Mutations in a minibinder against Desulfovibrio nucleoside 2-deoxyribosyltransferase

Target sequence: MLMFVGSHTRKLYICTSTRNLAAYRQIQEALVLSRFELQDWTRFLPKPGPDFDTRKNEDPHGAAFAYCSRALGSADMVVYIGPSGCDASAELGIAWAAGVPVWGVAGPDQRPGVMIKGCVTRWFPTVEALVDQLTRWRGW

Starting binder sequence: MDELEEAKRRLREAMRKNPASDPLGLELADVEKVKDDVYVIRFRDKNGKTYKFVLIGNEKLKDAEELYRLVLEQLRQ

All structures and outcomes below are a prediction model's view of the interface, not laboratory measurements.

Round 1. Introduced into the starting design, T50R produces a predicted gain in binding. On binder strand 3, threonine only grazes target G6 to T9. Arginine forms a salt bridge with target E37 and a hydrogen bond to the target T9 backbone, which probably outweigh its proximity to positive target K11. Elsewhere, binder K52 gives up its contacts with E37, binder D30 pairs with target R43, binder K8 nears that same positive residue, and binder E32 hydrogen-bonds to target Q28. This variant becomes the running best.

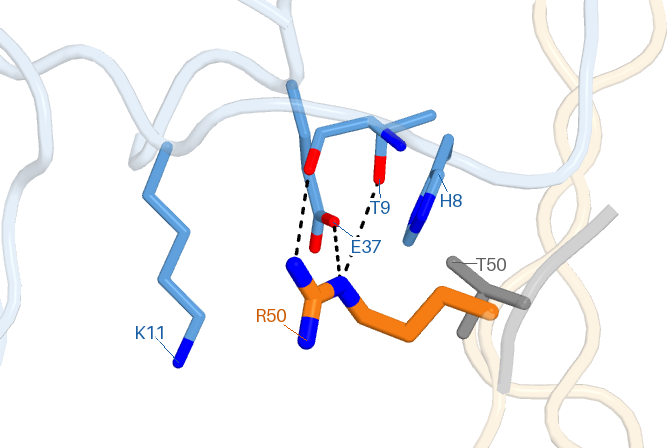
T50R, with the old side chain in gray, the new one in orange, and target H8, T9, K11 and E37 in blue. Each close-up shows one of several predicted models, with close polar atoms joined by dashes; the description keeps to bonds found in a majority of the models.

Round 2. I56L leaves predicted affinity about as it is. Either residue on binder strand 3 makes a backbone hydrogen bond with target M1, an interaction that does not involve the side chain. Leucine also rests against target M3, without evident benefit. The binder keeps I56.

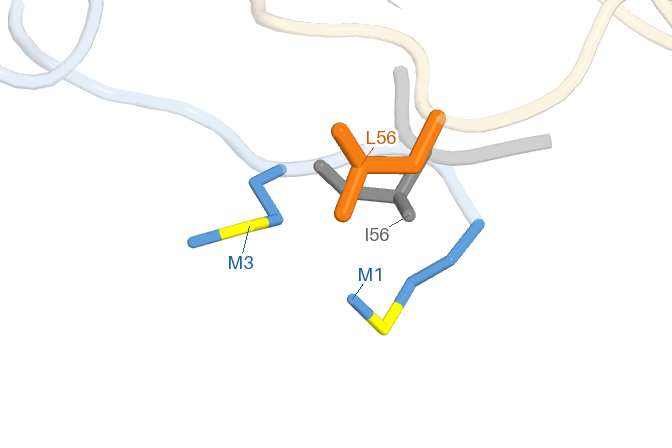
I56L beside target M1 and M3.

Round 3. Carrying K52E, the binder is expected to attach far less firmly. Binder K52 pairs its backbone with target V5 and G6, lies against V5, and hydrogen-bonds to the backbone of target L31, V32, S34 and F36. Backbone carbonyl oxygens suit lysine's ammonium tip, whereas a carboxylate cannot donate these bonds and would probably be repelled. The variant cannot be placed reliably on the target, and K52 stays.

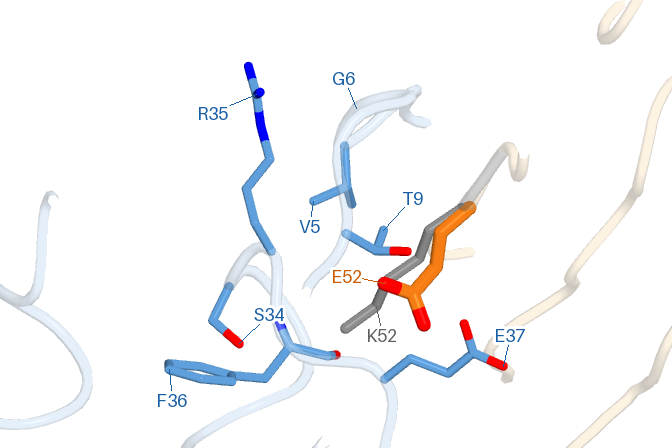
K52E laid onto the earlier design's pose, near target V5, G6, S34 and F36.

Round 4. With R50Q+K52L+V54I+Q74K, predicted binding deteriorates sharply relative to the running best. The mutations remove the charge facing target E37 and the bonding tip of binder K52. They also alter binder V54, which touches target V5, V32 and L33, and binder Q74, which bonds to the backbone of target L2 and F4. No dependable complex emerges. Losing the lysine may be enough, but the effects cannot be separated, and the set is dropped.

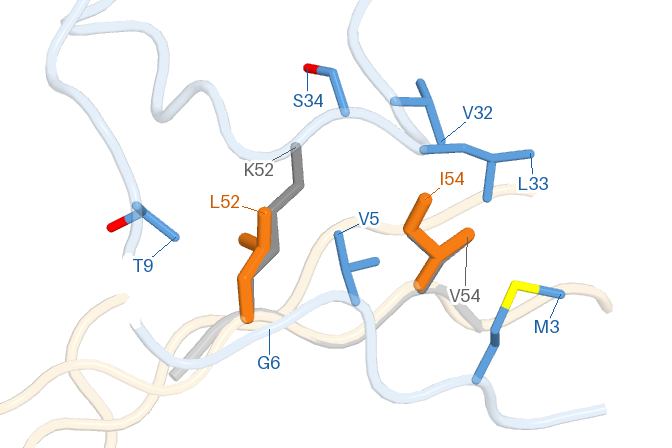
K52L+V54I laid onto the earlier design's pose, near target M3, V5, V32 and L33.

Round 5. Introduced into the running best, R42L produces a large gain in computed binding. On binder strand 2, arginine forms a salt bridge with target E37 but sits close to target R43. Leucine still touches E37, and binder R50 now lies against that glutamate too, while losing its bond to target T9. Relief of repulsion from R43 plausibly outweighs the lost salt bridge. R42L is carried forward.

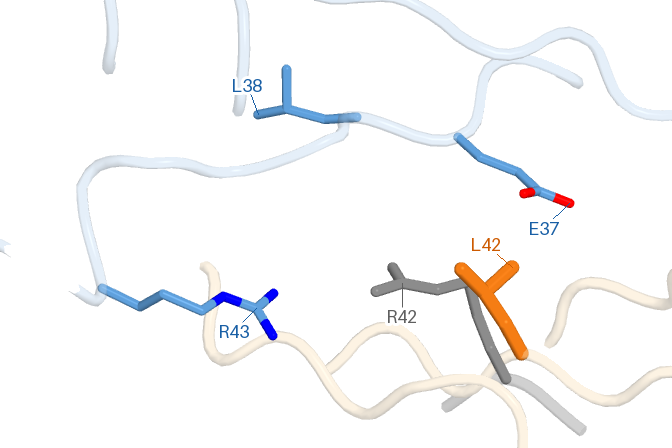
R42L with target E37, L38 and R43.

Round 6. K60Y leaves modelled affinity essentially unchanged. Neither lysine nor tyrosine at this position on binder helix 2 makes lasting contact with the target, which likely explains why trading a charge for an aromatic ring matters so little. The mutation is not kept.

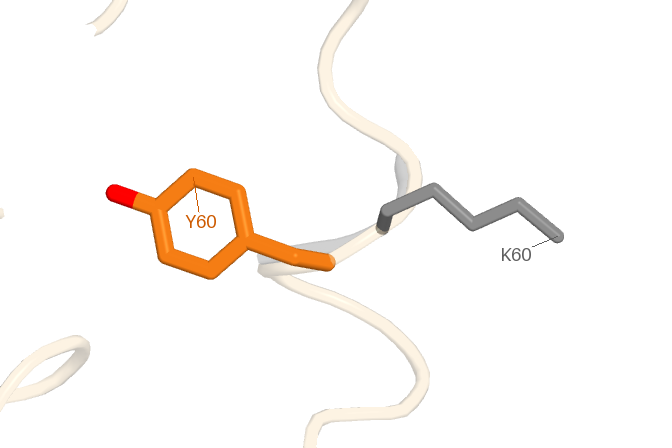
K60Y, with no target residue close enough to be drawn.

Round 7. Carrying R50L, the binder is predicted to hold the target much less firmly. Leucine cannot make the salt bridge with target E37, and only brushes that residue and the target loop from G6 to T9. Ending the like-charge approach to target K11 does not compensate. Together with round 1, this suggests that the site rewards arginine's reach and charged head. Binder R50 remains.

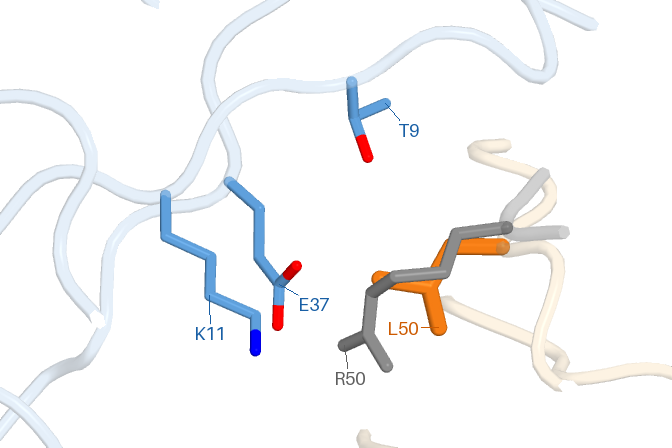
R50L with target T9, K11 and E37.

Round 8. With E32Q, predicted binding improves on the running best. The glutamate on binder strand 1 hydrogen-bonds to target Q28 but lies near negative target D40. Glutamine instead settles against D40 and bonds to the backbone of target L38, probably helped by being neutral and able to donate hydrogen bonds. Binder R50 also regains hydrogen bonding with target T9, while easing off target E37 without losing the salt bridge. E32Q is adopted.

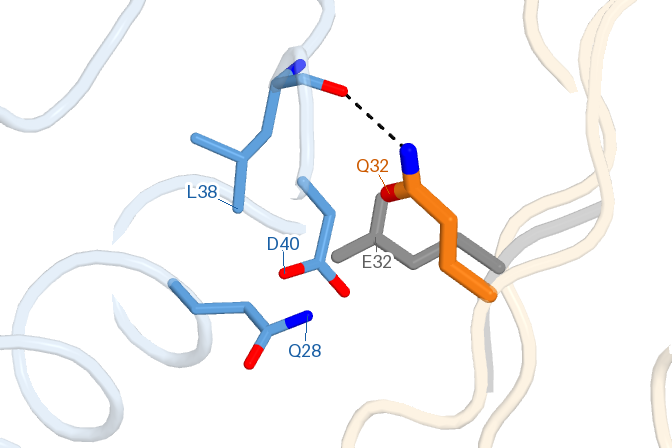
E32Q with target Q28, L38 and D40.

Round 9. Introduced together, L24Y+D36E+K49V+Y68F produce a gain in modelled binding. On binder strand 3, K49 rests on target S7, whereas V49 meets target H8. Binder loop positions 24 and 36 and helix position 68 have no persistent target contact before or after. Valine's preference for strands may help, but no single mutation can be credited. All four join the running best.

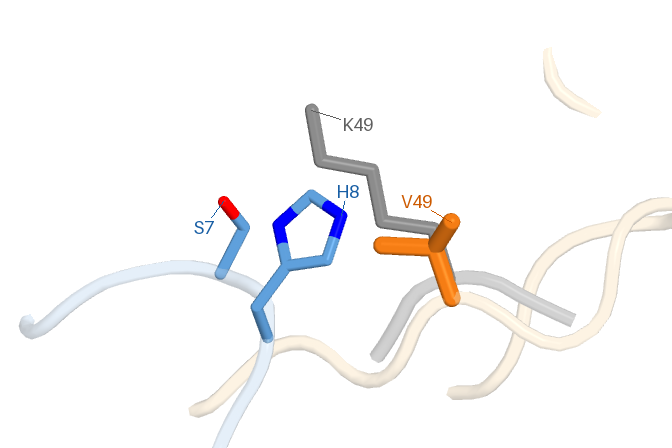
K49V beside target S7 and H8.

Round 10. L55V leaves predicted affinity roughly where it stands. Leucine on binder strand 3 makes hydrophobic contact with target L2, while the shorter valine only skims target M1 and L2. Binder F53 and L67 also cover L2, which may make the lost contact dispensable. L55 is retained.

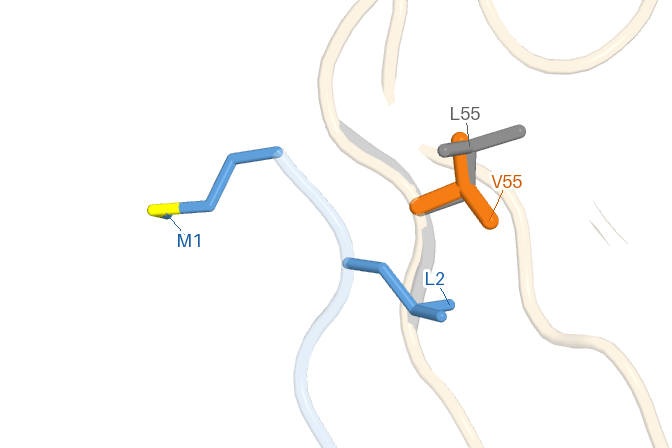
L55V beside target M1 and L2.

Round 11. Carrying Q32E+K52I+V54A+L67S, the binder is expected to attach far more weakly. The set restores the acid near target D40, removes the ammonium group of binder K52, and trims the nonpolar side chains that meet target V5, V32 and L2. Any of these could contribute, and the model finds no convincing bound arrangement from which to read new contacts. None is kept.

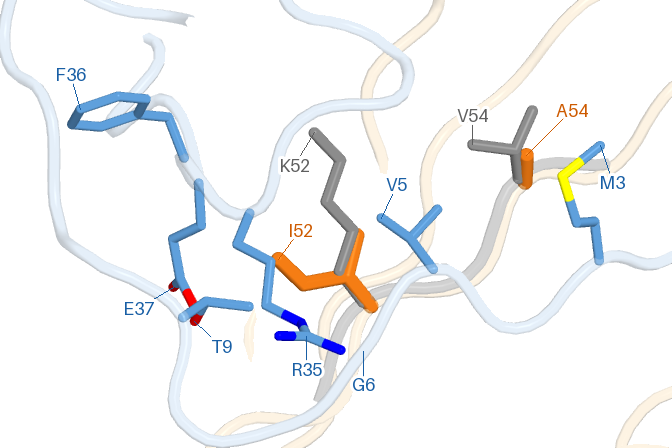
K52I+V54A laid onto the earlier design's pose, near target M3, V5, G6 and F36.

Round 12. With D30Y+V49H+K52V+Q74I, computed binding falls far below that of the running best. Tyrosine cannot reproduce the salt bridge from binder D30 to target R43, and histidine replaces the valine touching target H8. The nonpolar side chains at binder positions 52 and 74 cannot hydrogen-bond to the target backbone. As in every earlier variant lacking K52, the placement is uncertain, which suggests a shared cause without isolating it. The set is discarded.

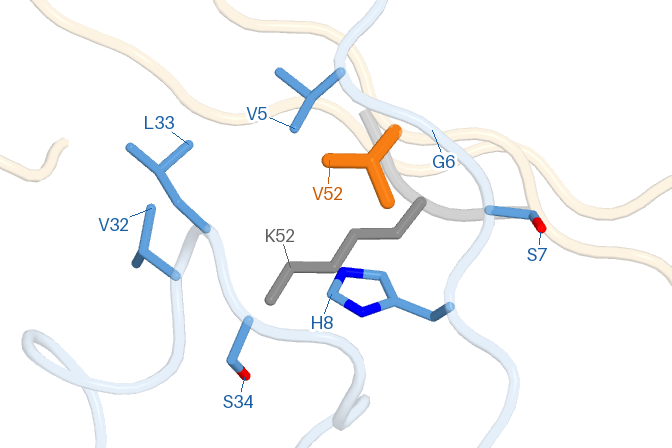
K52V with target V5, G6, V32, L33 and S34.

Round 13. Introduced alone, K52R produces a large predicted loss in binding. Arginine keeps the charge and the same hydrogen-bond partners, and adds contact with target T9 and R35. Binder V54 gains contact with target L33, while binder Q32 loses its packing against target D40. These shifts do not readily explain so large a loss. The broad guanidinium group may fit the backbone oxygens less well than lysine's compact tip. K52 stays.

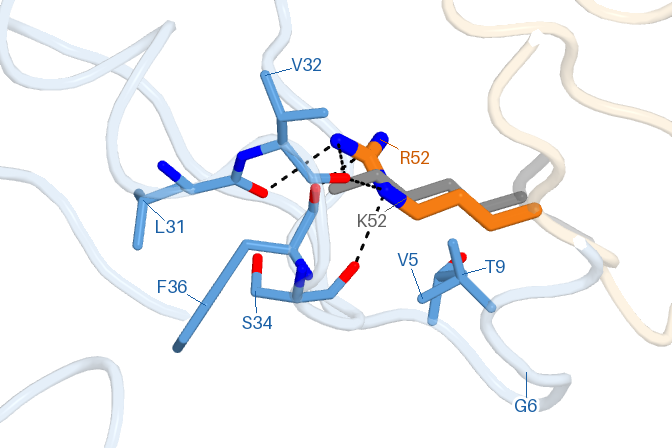
K52R with target V5, T9, L31, V32, S34 and F36.

Round 14. Q74M has no appreciable effect on predicted affinity. Glutamine on binder helix 3 touches target L2 and hydrogen-bonds to the backbone of L2 and F4. Methionine gives up those bonds but lies along target L2, M3 and F4, so added nonpolar contact apparently offsets the loss. The running best keeps Q74.

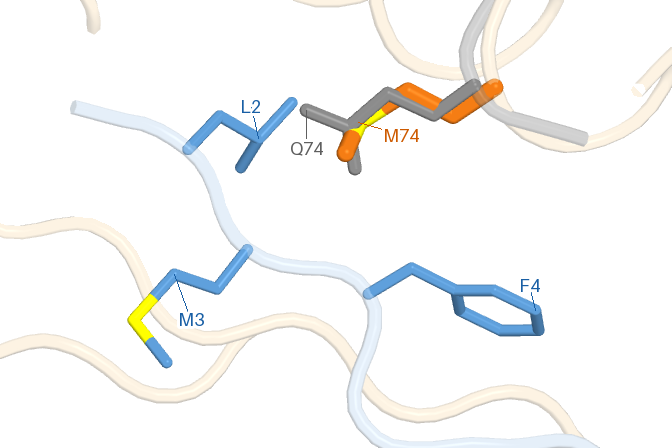
Q74M beside target L2, M3 and F4.

Round 15. Carrying K33L, the binder is predicted to attach about as firmly as before. Both side chains on binder strand 1 make only glancing contact with target Q28, so the position seems to contribute little. Binder I56 no longer rests against target M1, at no evident cost. The mutation is not adopted.

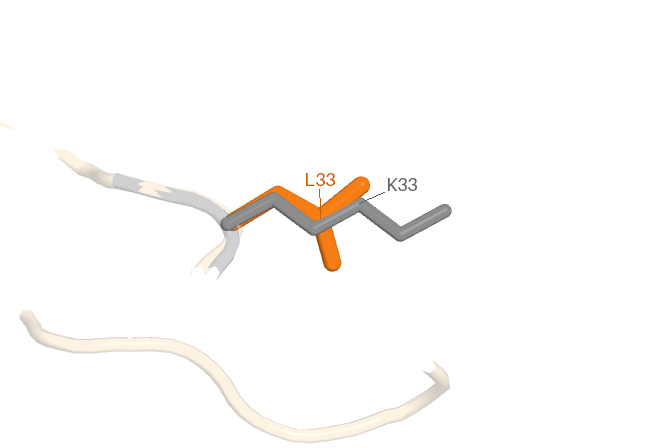
K33L, with no target residue near enough to be shown.

Round 16. With V34L+R50K+F53W+Q74H, predicted binding deteriorates greatly relative to the running best. Binder L34 touches target Q28, E29 and V32, as valine does. Binder K50 keeps the salt bridge with target E37 but loses arginine's contacts with target T9. Binder W53 adds contact with target M3, while binder H74 touches target F4 without glutamine's hydrogen bonds. Binder Q32, K35 and L75 lose packing against target D40, E29 and F4, respectively. The bulkier residues may unsettle the fit, although no one mutation can be blamed. The set is rejected.

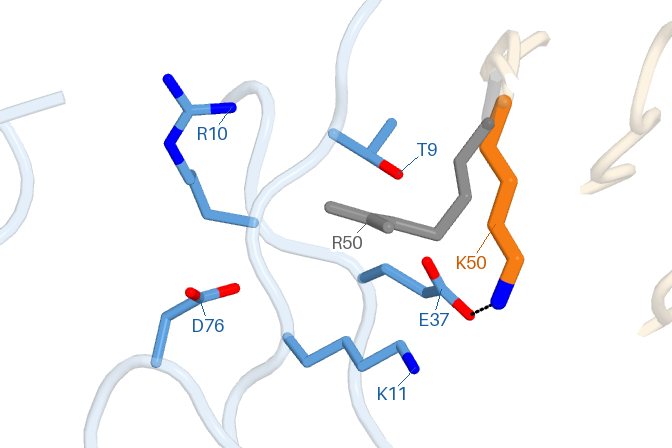
R50K with target T9, R10, K11, E37 and D76.

The best design overall is that of round 9, which carries L24Y+E32Q+D36E+R42L+K49V+T50R+Y68F. It is predicted to bind far better than the starting design, and its interface is modelled with confidence.

Final binder sequence: MDELEEAKRRLREAMRKNPASDPYGLELADVQKVKEDVYVILFRDKNGVRYKFVLIGNEKLKDAEELFRLVLEQLRQ

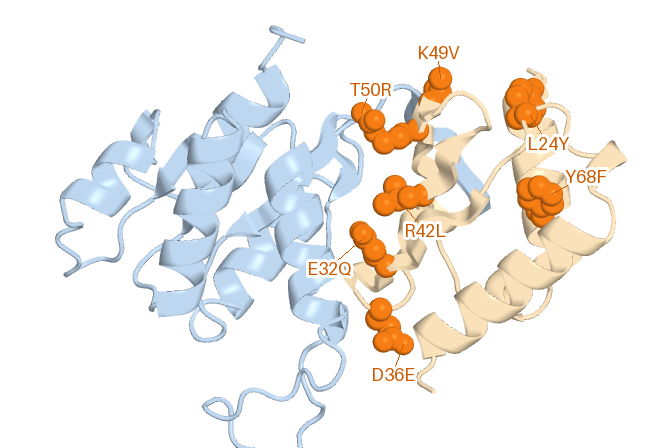
The whole final complex, with the target in pale blue, the binder in pale orange, and side chains that differ from the start as orange spheres.

Against this target, the predictions favor a binder whose strand 3 pairs backbone to backbone with the target's N-terminal strand. Binder Y51, F53, V54, L55, L67 and L75 supply hydrophobic cover for target L2, F4 and V5. Position 52 calls for lysine, bonding to the backbone of target L31, V32, S34 and F36. Glutamate and even arginine fare far worse there, as does every combination that removes the lysine.

Around this core, the predictions favor matching the local charge: arginine at binder position 50 to reach target E37 and T9, uncharged leucine at 42 where arginine would approach target R43, and neutral glutamine at 32 beside target D40. Binder positions 33, 55, 56, 60 and 74 tolerate the single substitutions tried, without gaining from them. The changes to avoid are replacing binder K52, putting threonine or leucine at 50, and restoring like charges at 32 or 42.